Nanobody mutations at the surface of an SH3 domain

A glutamate lay in the middle of the binding site on this target, an SH3 domain-containing protein from Euteleostomi. It sat on a strand, near tyrosine, histidine and leucine side chains, and the starting nanobody met it with an arginine. All structures and outcomes here were computed by structure prediction, and none was tested experimentally.

Target sequence: MTNLSSVEQIEAIAKFDYVGRSPRELSFKKGASLLLYHRASEDWWEGRHNGVDGLIPHQYIVVQDLSGTAHI

Starting nanobody: QVQLVESGGGSVQAGGSLRLSCVASGDIDTLFIMGWFRQAPGKEREGVAALRIVSGVTYYADSVKGRFTVSLDNAKNTVYLQMNSLKPEDTALYYCAARRTLRGDPLSPEGYDYWGQGTQVTVSA

Predicted starting complex, target first:
Amino acid sequence: MTNLSSVEQIEAIAKFDYVGRSPRELSFKKGASLLLYHRASEDWWEGRHNGVDGLIPHQYIVVQDLSGTAHI
Amino acid sequence: QVQLVESGGGSVQAGGSLRLSCVASGDIDTLFIMGWFRQAPGKEREGVAALRIVSGVTYYADSVKGRFTVSLDNAKNTVYLQMNSLKPEDTALYYCAARRTLRGDPLSPEGYDYWGQGTQVTVSA
Repeated sequence: MTNLSSVEQIEAIAKFDYVGRSPRELSFKKGASLLLYHRASEDWWEGRHNGVDGLIPHQYIVVQDLSGTAHI
Repeated sequence: QVQLVESGGGSVQAGGSLRLSCVASGDIDTLFIMGWFRQAPGKEREGVAALRIVSGVTYYADSVKGRFTVSLDNAKNTVYLQMNSLKPEDTALYYCAARRTLRGDPLSPEGYDYWGQGTQVTVSA
């Protein structure tokens, strides 16, 4: 128990275009670089794209976890 | 534009309880985090509790953990602060605040875009 938790910012890449459907949702193009701050629900991340904070749909991105295990 | 109106402040004896309310109106669908802050005379404003609107995740200052609970009623656009086991050290002007940004410490006032006028809480020994 020697490593203090750091503030996590997780990188992601958009795998499809997405057009936000409400004021809280972000829009982005396939291939866009995204930052993820918080898993808000099963379907949504809170994150950032092009300097704008908002909701990012989980099914439209690939999370770039450094531990990266594609288990199951 | 967002308007925040606090209510529920008052005077109680140590050990008592109060529930603060904050009604939000205007462009509230742009908000991500709501929080409660407090300021005692001669002190800087400090974060007390905050809540992420979408996920419901909450944050508390160490000095209030286990005694205070922040919650949100989406139907009424109202955030609450339930304050139990009040101490004289909790005496302060309490502010509701809201922010459109996700980055940064939810308990830091620096990131908050909108502020209420405050409601006084006084806890006597």

Residues are numbered sequentially along each chain, not by an antibody scheme. Mutations are always in the nanobody, and target residues are identified as such. Each mutant was made from, and compared with, the best design so far, called the parent.

At the start, CDR1 lay against the target loop bearing P23 and R24, with nanobody F32 also reaching target D53, G54 and L55. In CDR2, R52 formed the salt bridge with target E46, while V54 and S55 covered target A40. In CDR3, L102 rested on target Y37, E46 and D53.

1. V54M/L102M was predicted to weaken binding greatly, and no reliable complex emerged. V54 had packed against target A40 and L55, while L102 had added a backbone hydrogen bond with target D53 to its packing. Longer, more flexible methionines may have fitted these spots poorly, but either could have been responsible.

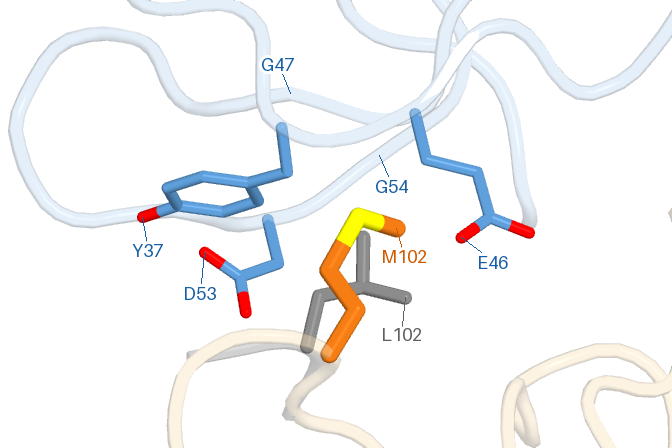
L102M beside target Y37, E46 and D53, with the old side chain in gray, the new one in orange and target residues in blue. Throughout, dashed lines are the polar contacts of just the one model drawn; the discussion ignores those that don't recur across predictions.

2. T101S/D105K improved predicted binding and became the parent. In CDR3, position 101 only grazed target D53 before and after, and neither residue at 105 made a lasting contact. Elsewhere, nanobody F32 gained packing on target E46, and R103 on target Y37. The benefit may therefore have been indirect, perhaps through the shape or charge of the loop.

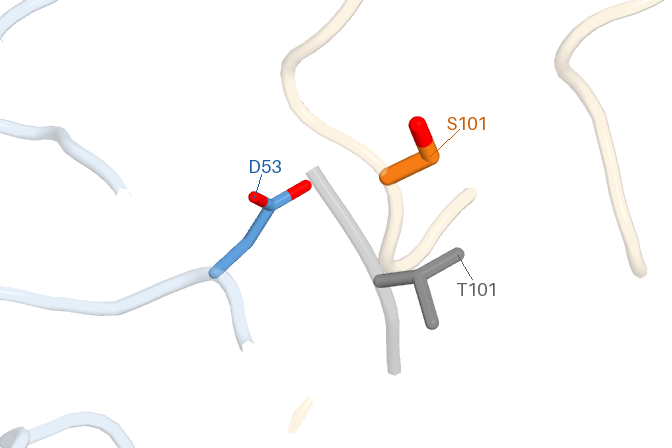
T101S near target D53.

3. With R52K/L102M, predicted binding fell sharply, and the nanobody could not be placed with confidence. R52 had lain against target H38 while pairing with target E46. Lysine keeps the charge but lacks arginine's flat, hydrogen-bond-rich end. That loss could not be separated from the change at 102.

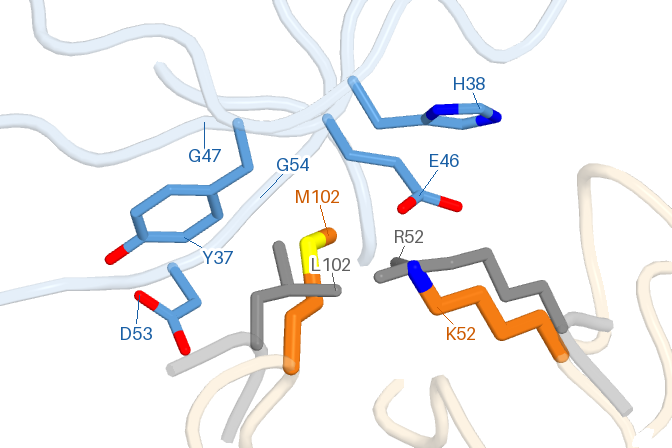
R52K and L102M with target Y37, H38, E46 and D53.

4. D29F/L102W was also predicted to bind far more weakly, with no dependable pose. In CDR1, D29 had touched target P23 and hydrogen-bonded through the backbone to target R24. Tryptophan may have been too bulky for the leucine's place beside target Y37, although the new ring at 29 could also have interfered.

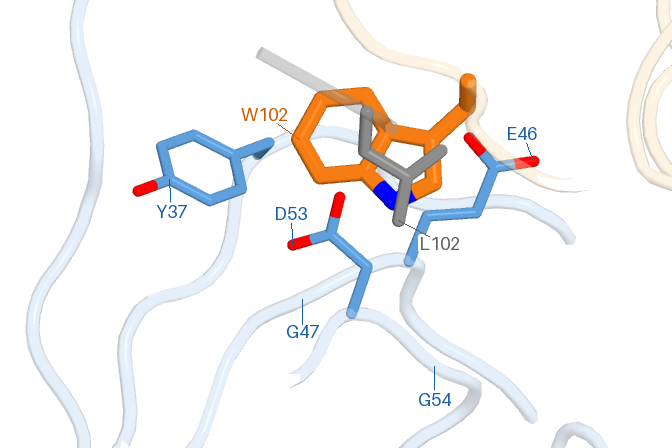
L102W among target Y37, E46, G47 and D53.

5. I28M/F32H greatly reduced predicted binding and left the pose uncertain. I28 had made a backbone hydrogen bond to target R24, and F32 had spread over target R24, E46, G54 and L55. Histidine is more polar than phenylalanine and plausibly suited that surface less well, though it was not tested alone.

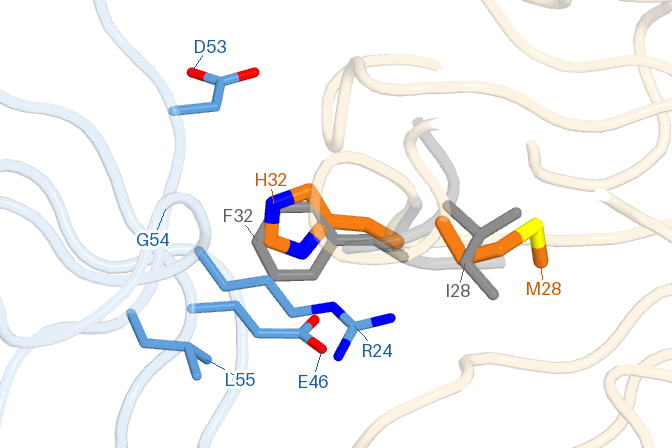
I28M and F32H with target R24, E46, G54 and L55.

6. For F32V/S55M, predicted binding was much reduced, and no convincing complex formed. Valine may have been too short to cover the patch under F32. Methionine removed the hydroxyl of S55, which had hydrogen-bonded to target H38, and added bulk beside target A40. Either change could explain the loss.

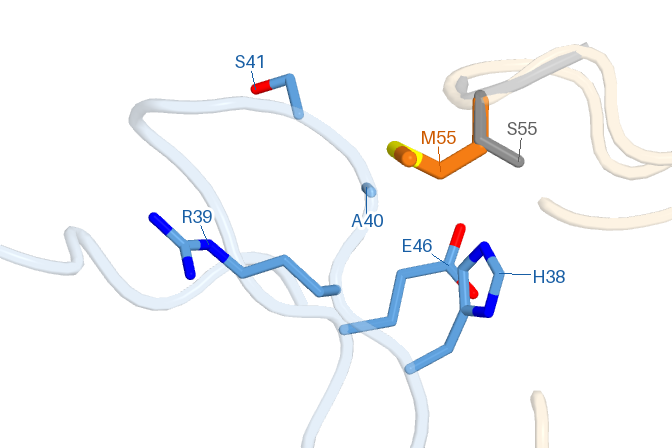
S55M laid onto the parent's pose, near target H38, A40 and E46.

7. D29Y/L102K was predicted to weaken binding severely, again without a trustworthy pose. Lysine might seem a natural partner for target E46 and D53, but L102 had met them as a nonpolar group, and burying a charge is costly. The tyrosine replacing D29 beside target P23 was another possible cause.

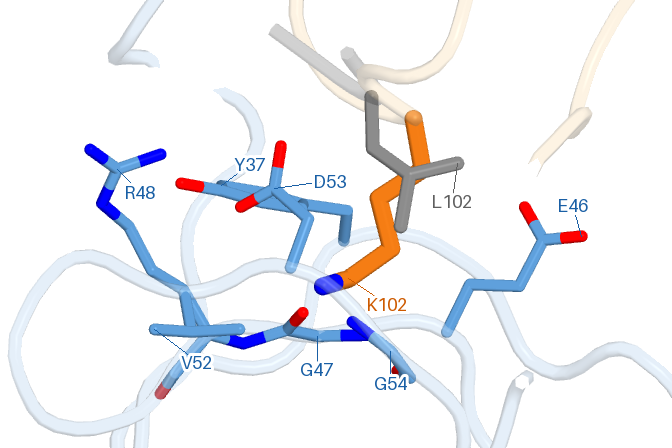
L102K laid onto the parent's pose, among target Y37, E46 and D53.

8. I28M/S101L reduced predicted binding. M28 kept the backbone hydrogen bond to target R24, and L101 brushed target D53 as serine had, but nanobody F32 lost its packing on target E46. The contacts at the mutated positions did not explain the decline.

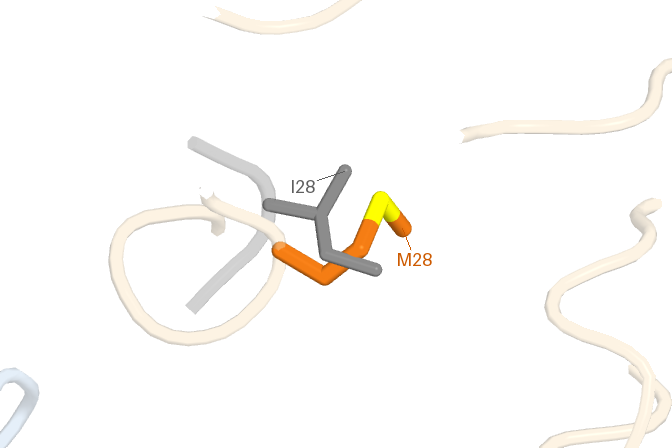
I28M, with no target residue close enough to be drawn.

9. G104L was predicted to strengthen binding greatly and became the parent. This CDR3 glycine had made no stable contact, whereas leucine packed against S5 and S6 near the target's N-terminus. Its neighbors gained backbone-to-backbone hydrogen bonds, R103 with target V7 and K105 with target S5, and nanobody T30 settled against target P23. Leucine probably both added contact surface and restrained the loop in a shape that could pair with the target's backbone.

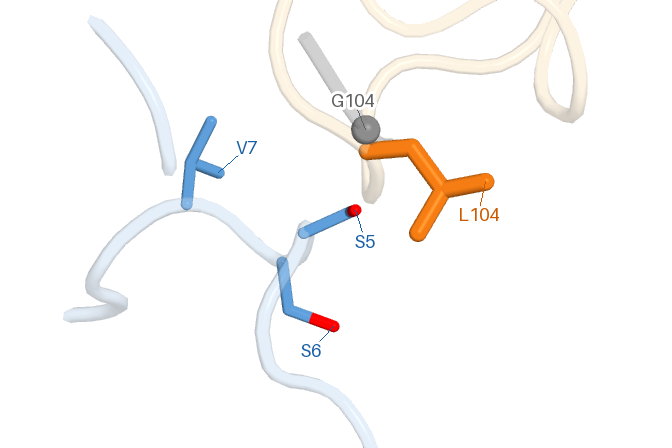
G104L beside target S5, S6 and V7.

10. R52A sharply reduced predicted binding, leaving no credible pose. Alanine could neither form the salt bridge with target E46 nor reach across target H38. As a single mutation, it showed that the modelled interface depended on this arginine.

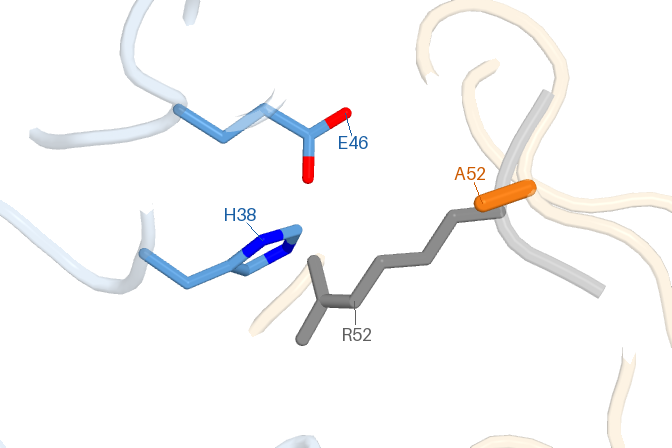
R52A with target H38 and E46.

11. Predicted binding dropped steeply for R52P/L102S/L104I, and the complex was left undefined. Proline removed the charge facing target E46, serine offered little nonpolar surface to target Y37, and isoleucine changed the shape presented to target S5 and S6. Given the previous mutant, losing R52 may have been enough.

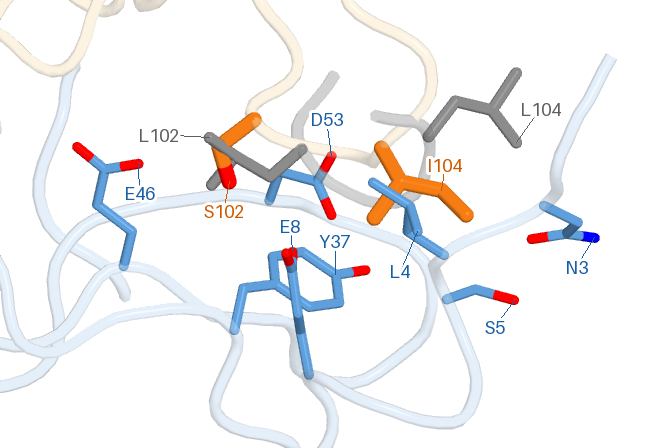
L102S and L104I with target S5, Y37, E46 and D53.

12. R52G/Y59D was predicted to weaken binding greatly. Neither new residue held a contact, although Y59 had only skimmed target H38 to begin with. Nanobody V54 also left target A40, and S55 and V57 lost their hold on target H38. This suggested that R52 helped seat much of CDR2, though aspartate at 59 may have contributed to the loss.

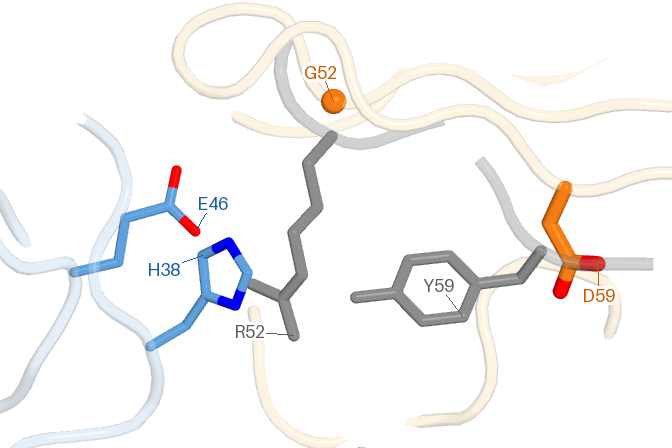
R52G and Y59D near target H38 and E46.

13. T30I/V57S left predicted binding essentially unchanged, and the parent was kept. T30 had packed on target P23, while I30 only grazed target P23 and R24. At 57, in CDR2, packing against target H38 gave way to a hydrogen bond with it. Contact with target S6 passed from nanobody L104 to K105. These exchanges apparently balanced out.

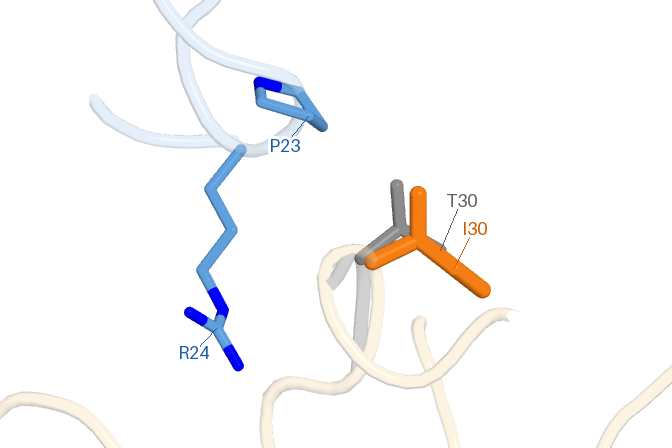
T30I beside target P23 and R24.

14. R52K/L102I gave far weaker predicted binding and no reliable pose. Both substitutions look conservative, but lysine changes how the charge meets target E46, and isoleucine moves a branch closer to the backbone that had bonded to target D53. Their effects could not be told apart.

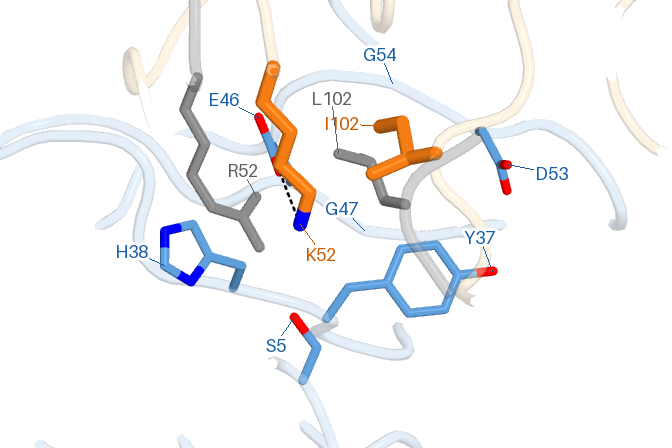
R52K and L102I with target Y37, H38, E46 and D53.

15. D29E/R52K/I53M also reduced predicted binding greatly. K52 kept the salt bridge with target E46 but no longer lay against target H38. E29 traded packing on target P23 for a backbone hydrogen bond to target R24, which position 53 still only brushed. Nanobody S101 gained a hydrogen bond to target D53, but T30, F32 and V54 lost packing on target P23, E46 and A40, respectively. A salt bridge was not sufficient here, hinting that arginine's shape mattered too.

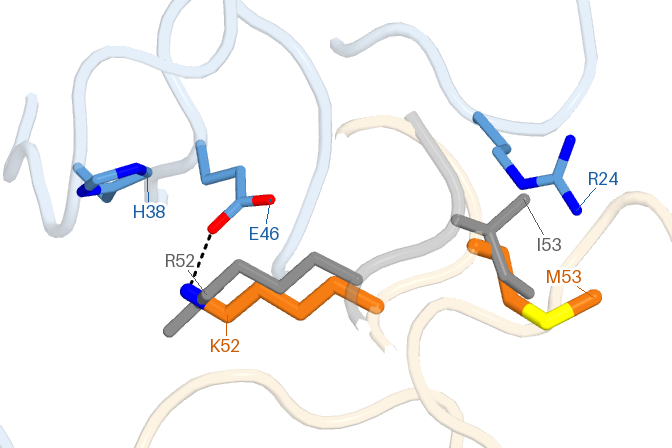
R52K and I53M with target R24, H38 and E46.

16. With L102V, predicted binding stayed about the same, so the parent was retained. Valine preserved the packing on target Y37, E46 and D53 and the backbone hydrogen bond to the last, and also touched target G47. Nanobody S101 gained a hydrogen bond to target D53. A smaller aliphatic side chain thus seemed adequate, and branching near the backbone was not in itself an obstacle.

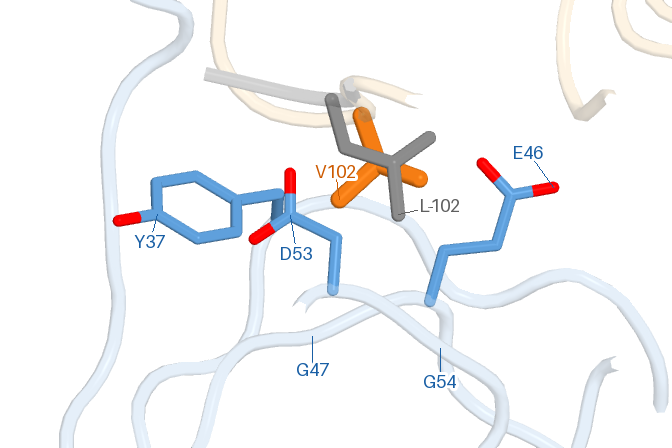
L102V among target Y37, E46, G47 and D53.

17. F32Y/L102Y/L104Y was predicted to weaken binding drastically, and no confident complex remained. The mutations added a hydroxyl to the ring lying over target G54 and L55, and replaced the leucines facing target Y37 and S5 with larger rings. Crowding or a buried polar group may have been the cause, at any of these positions.

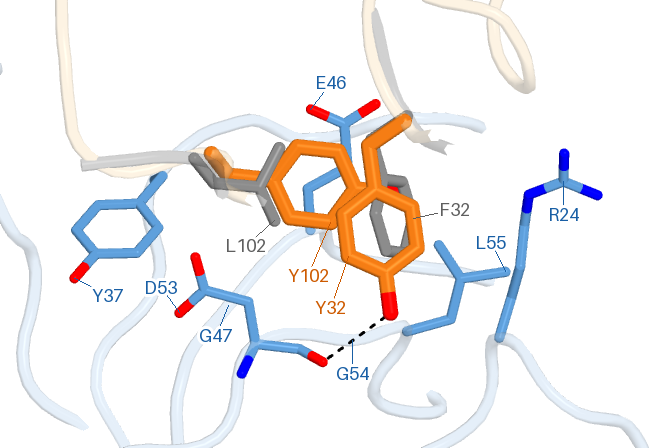
F32Y and L102Y with target R24, Y37, E46, D53 and L55.

18. T30I/F32M/V57S improved predicted binding and became the parent. M32 covered target R24, E46, G54 and L55 as phenylalanine had, while I30 only grazed target P23 and R24, and S57 target H38. Nanobody R100 gained hydrogen bonds to the backbone of target P23 and D53, and L102 reached target G47. Since T30I/V57S had been neutral on the same parent, the gain pointed to F32M, at least in this combination. Flexible, nonpolar methionine may have let CDR3 settle closer.

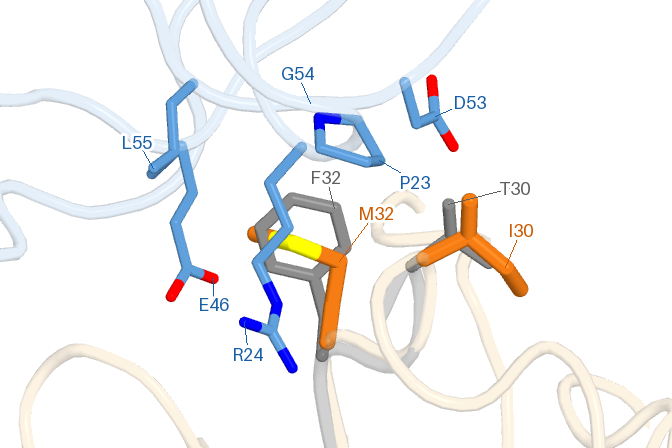
T30I and F32M with target P23, R24, E46, G54 and L55.

19. M32Q/P106S greatly reduced predicted binding, and the pose became unreliable. Glutamine is close to methionine in size but polar, probably a poor match for the patch around target L55. P106 had hardly touched target V7, yet replacing it could have loosened CDR3.

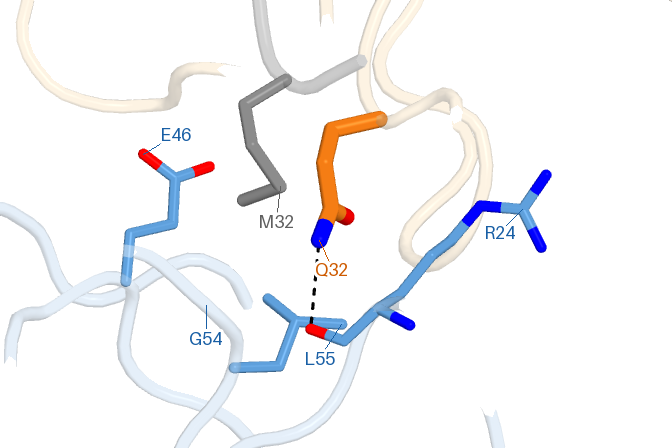
M32Q with target R24, E46, G54 and L55.

The best design overall was mutant 18. It carried T30I/F32M/V57S/T101S/G104L/D105K and was predicted to bind far more strongly than the starting nanobody, with a confidently modelled interface.

Final nanobody: QVQLVESGGGSVQAGGSLRLSCVASGDIDILMIMGWFRQAPGKEREGVAALRIVSGSTYYADSVKGRFTVSLDNAKNTVYLQMNSLKPEDTALYYCAARRSLRLKPLSPEGYDYWGQGTQVTVSA

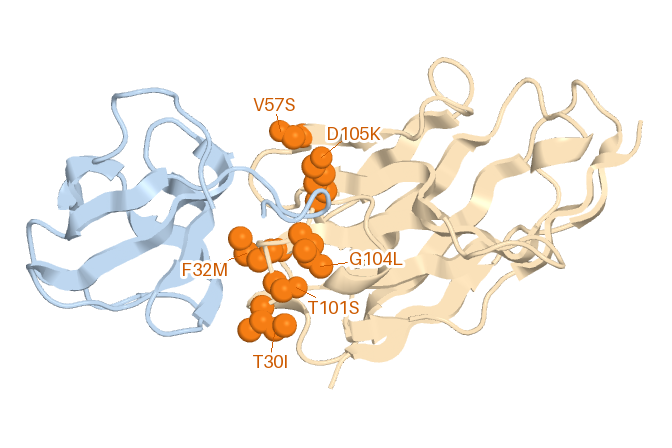
The whole final complex, with the target in pale blue, the nanobody in pale orange and side chains that differ from the start as orange spheres.

For this target, the predictions favored arginine at nanobody position 52, pairing with target E46 and lying against target H38. They favored a nonpolar side chain at 32, methionine ahead of phenylalanine, over target R24, G54 and L55, and leucine or valine at 102, against target Y37, E46 and D53. Leucine at 104 extended the interface to the target's N-terminal segment, where nanobody R103 and K105 paired with the backbone. The small V54 and S55 remained beside target A40 and H38, while positions 30 and 57 tolerated change.

The clearest thing to avoid was replacing R52: every mutant that did so, even with lysine, had much weaker predicted binding. The predictions also disfavored polar or short side chains at 32, and long, aromatic or polar ones at 102, although those were only tried alongside other mutations.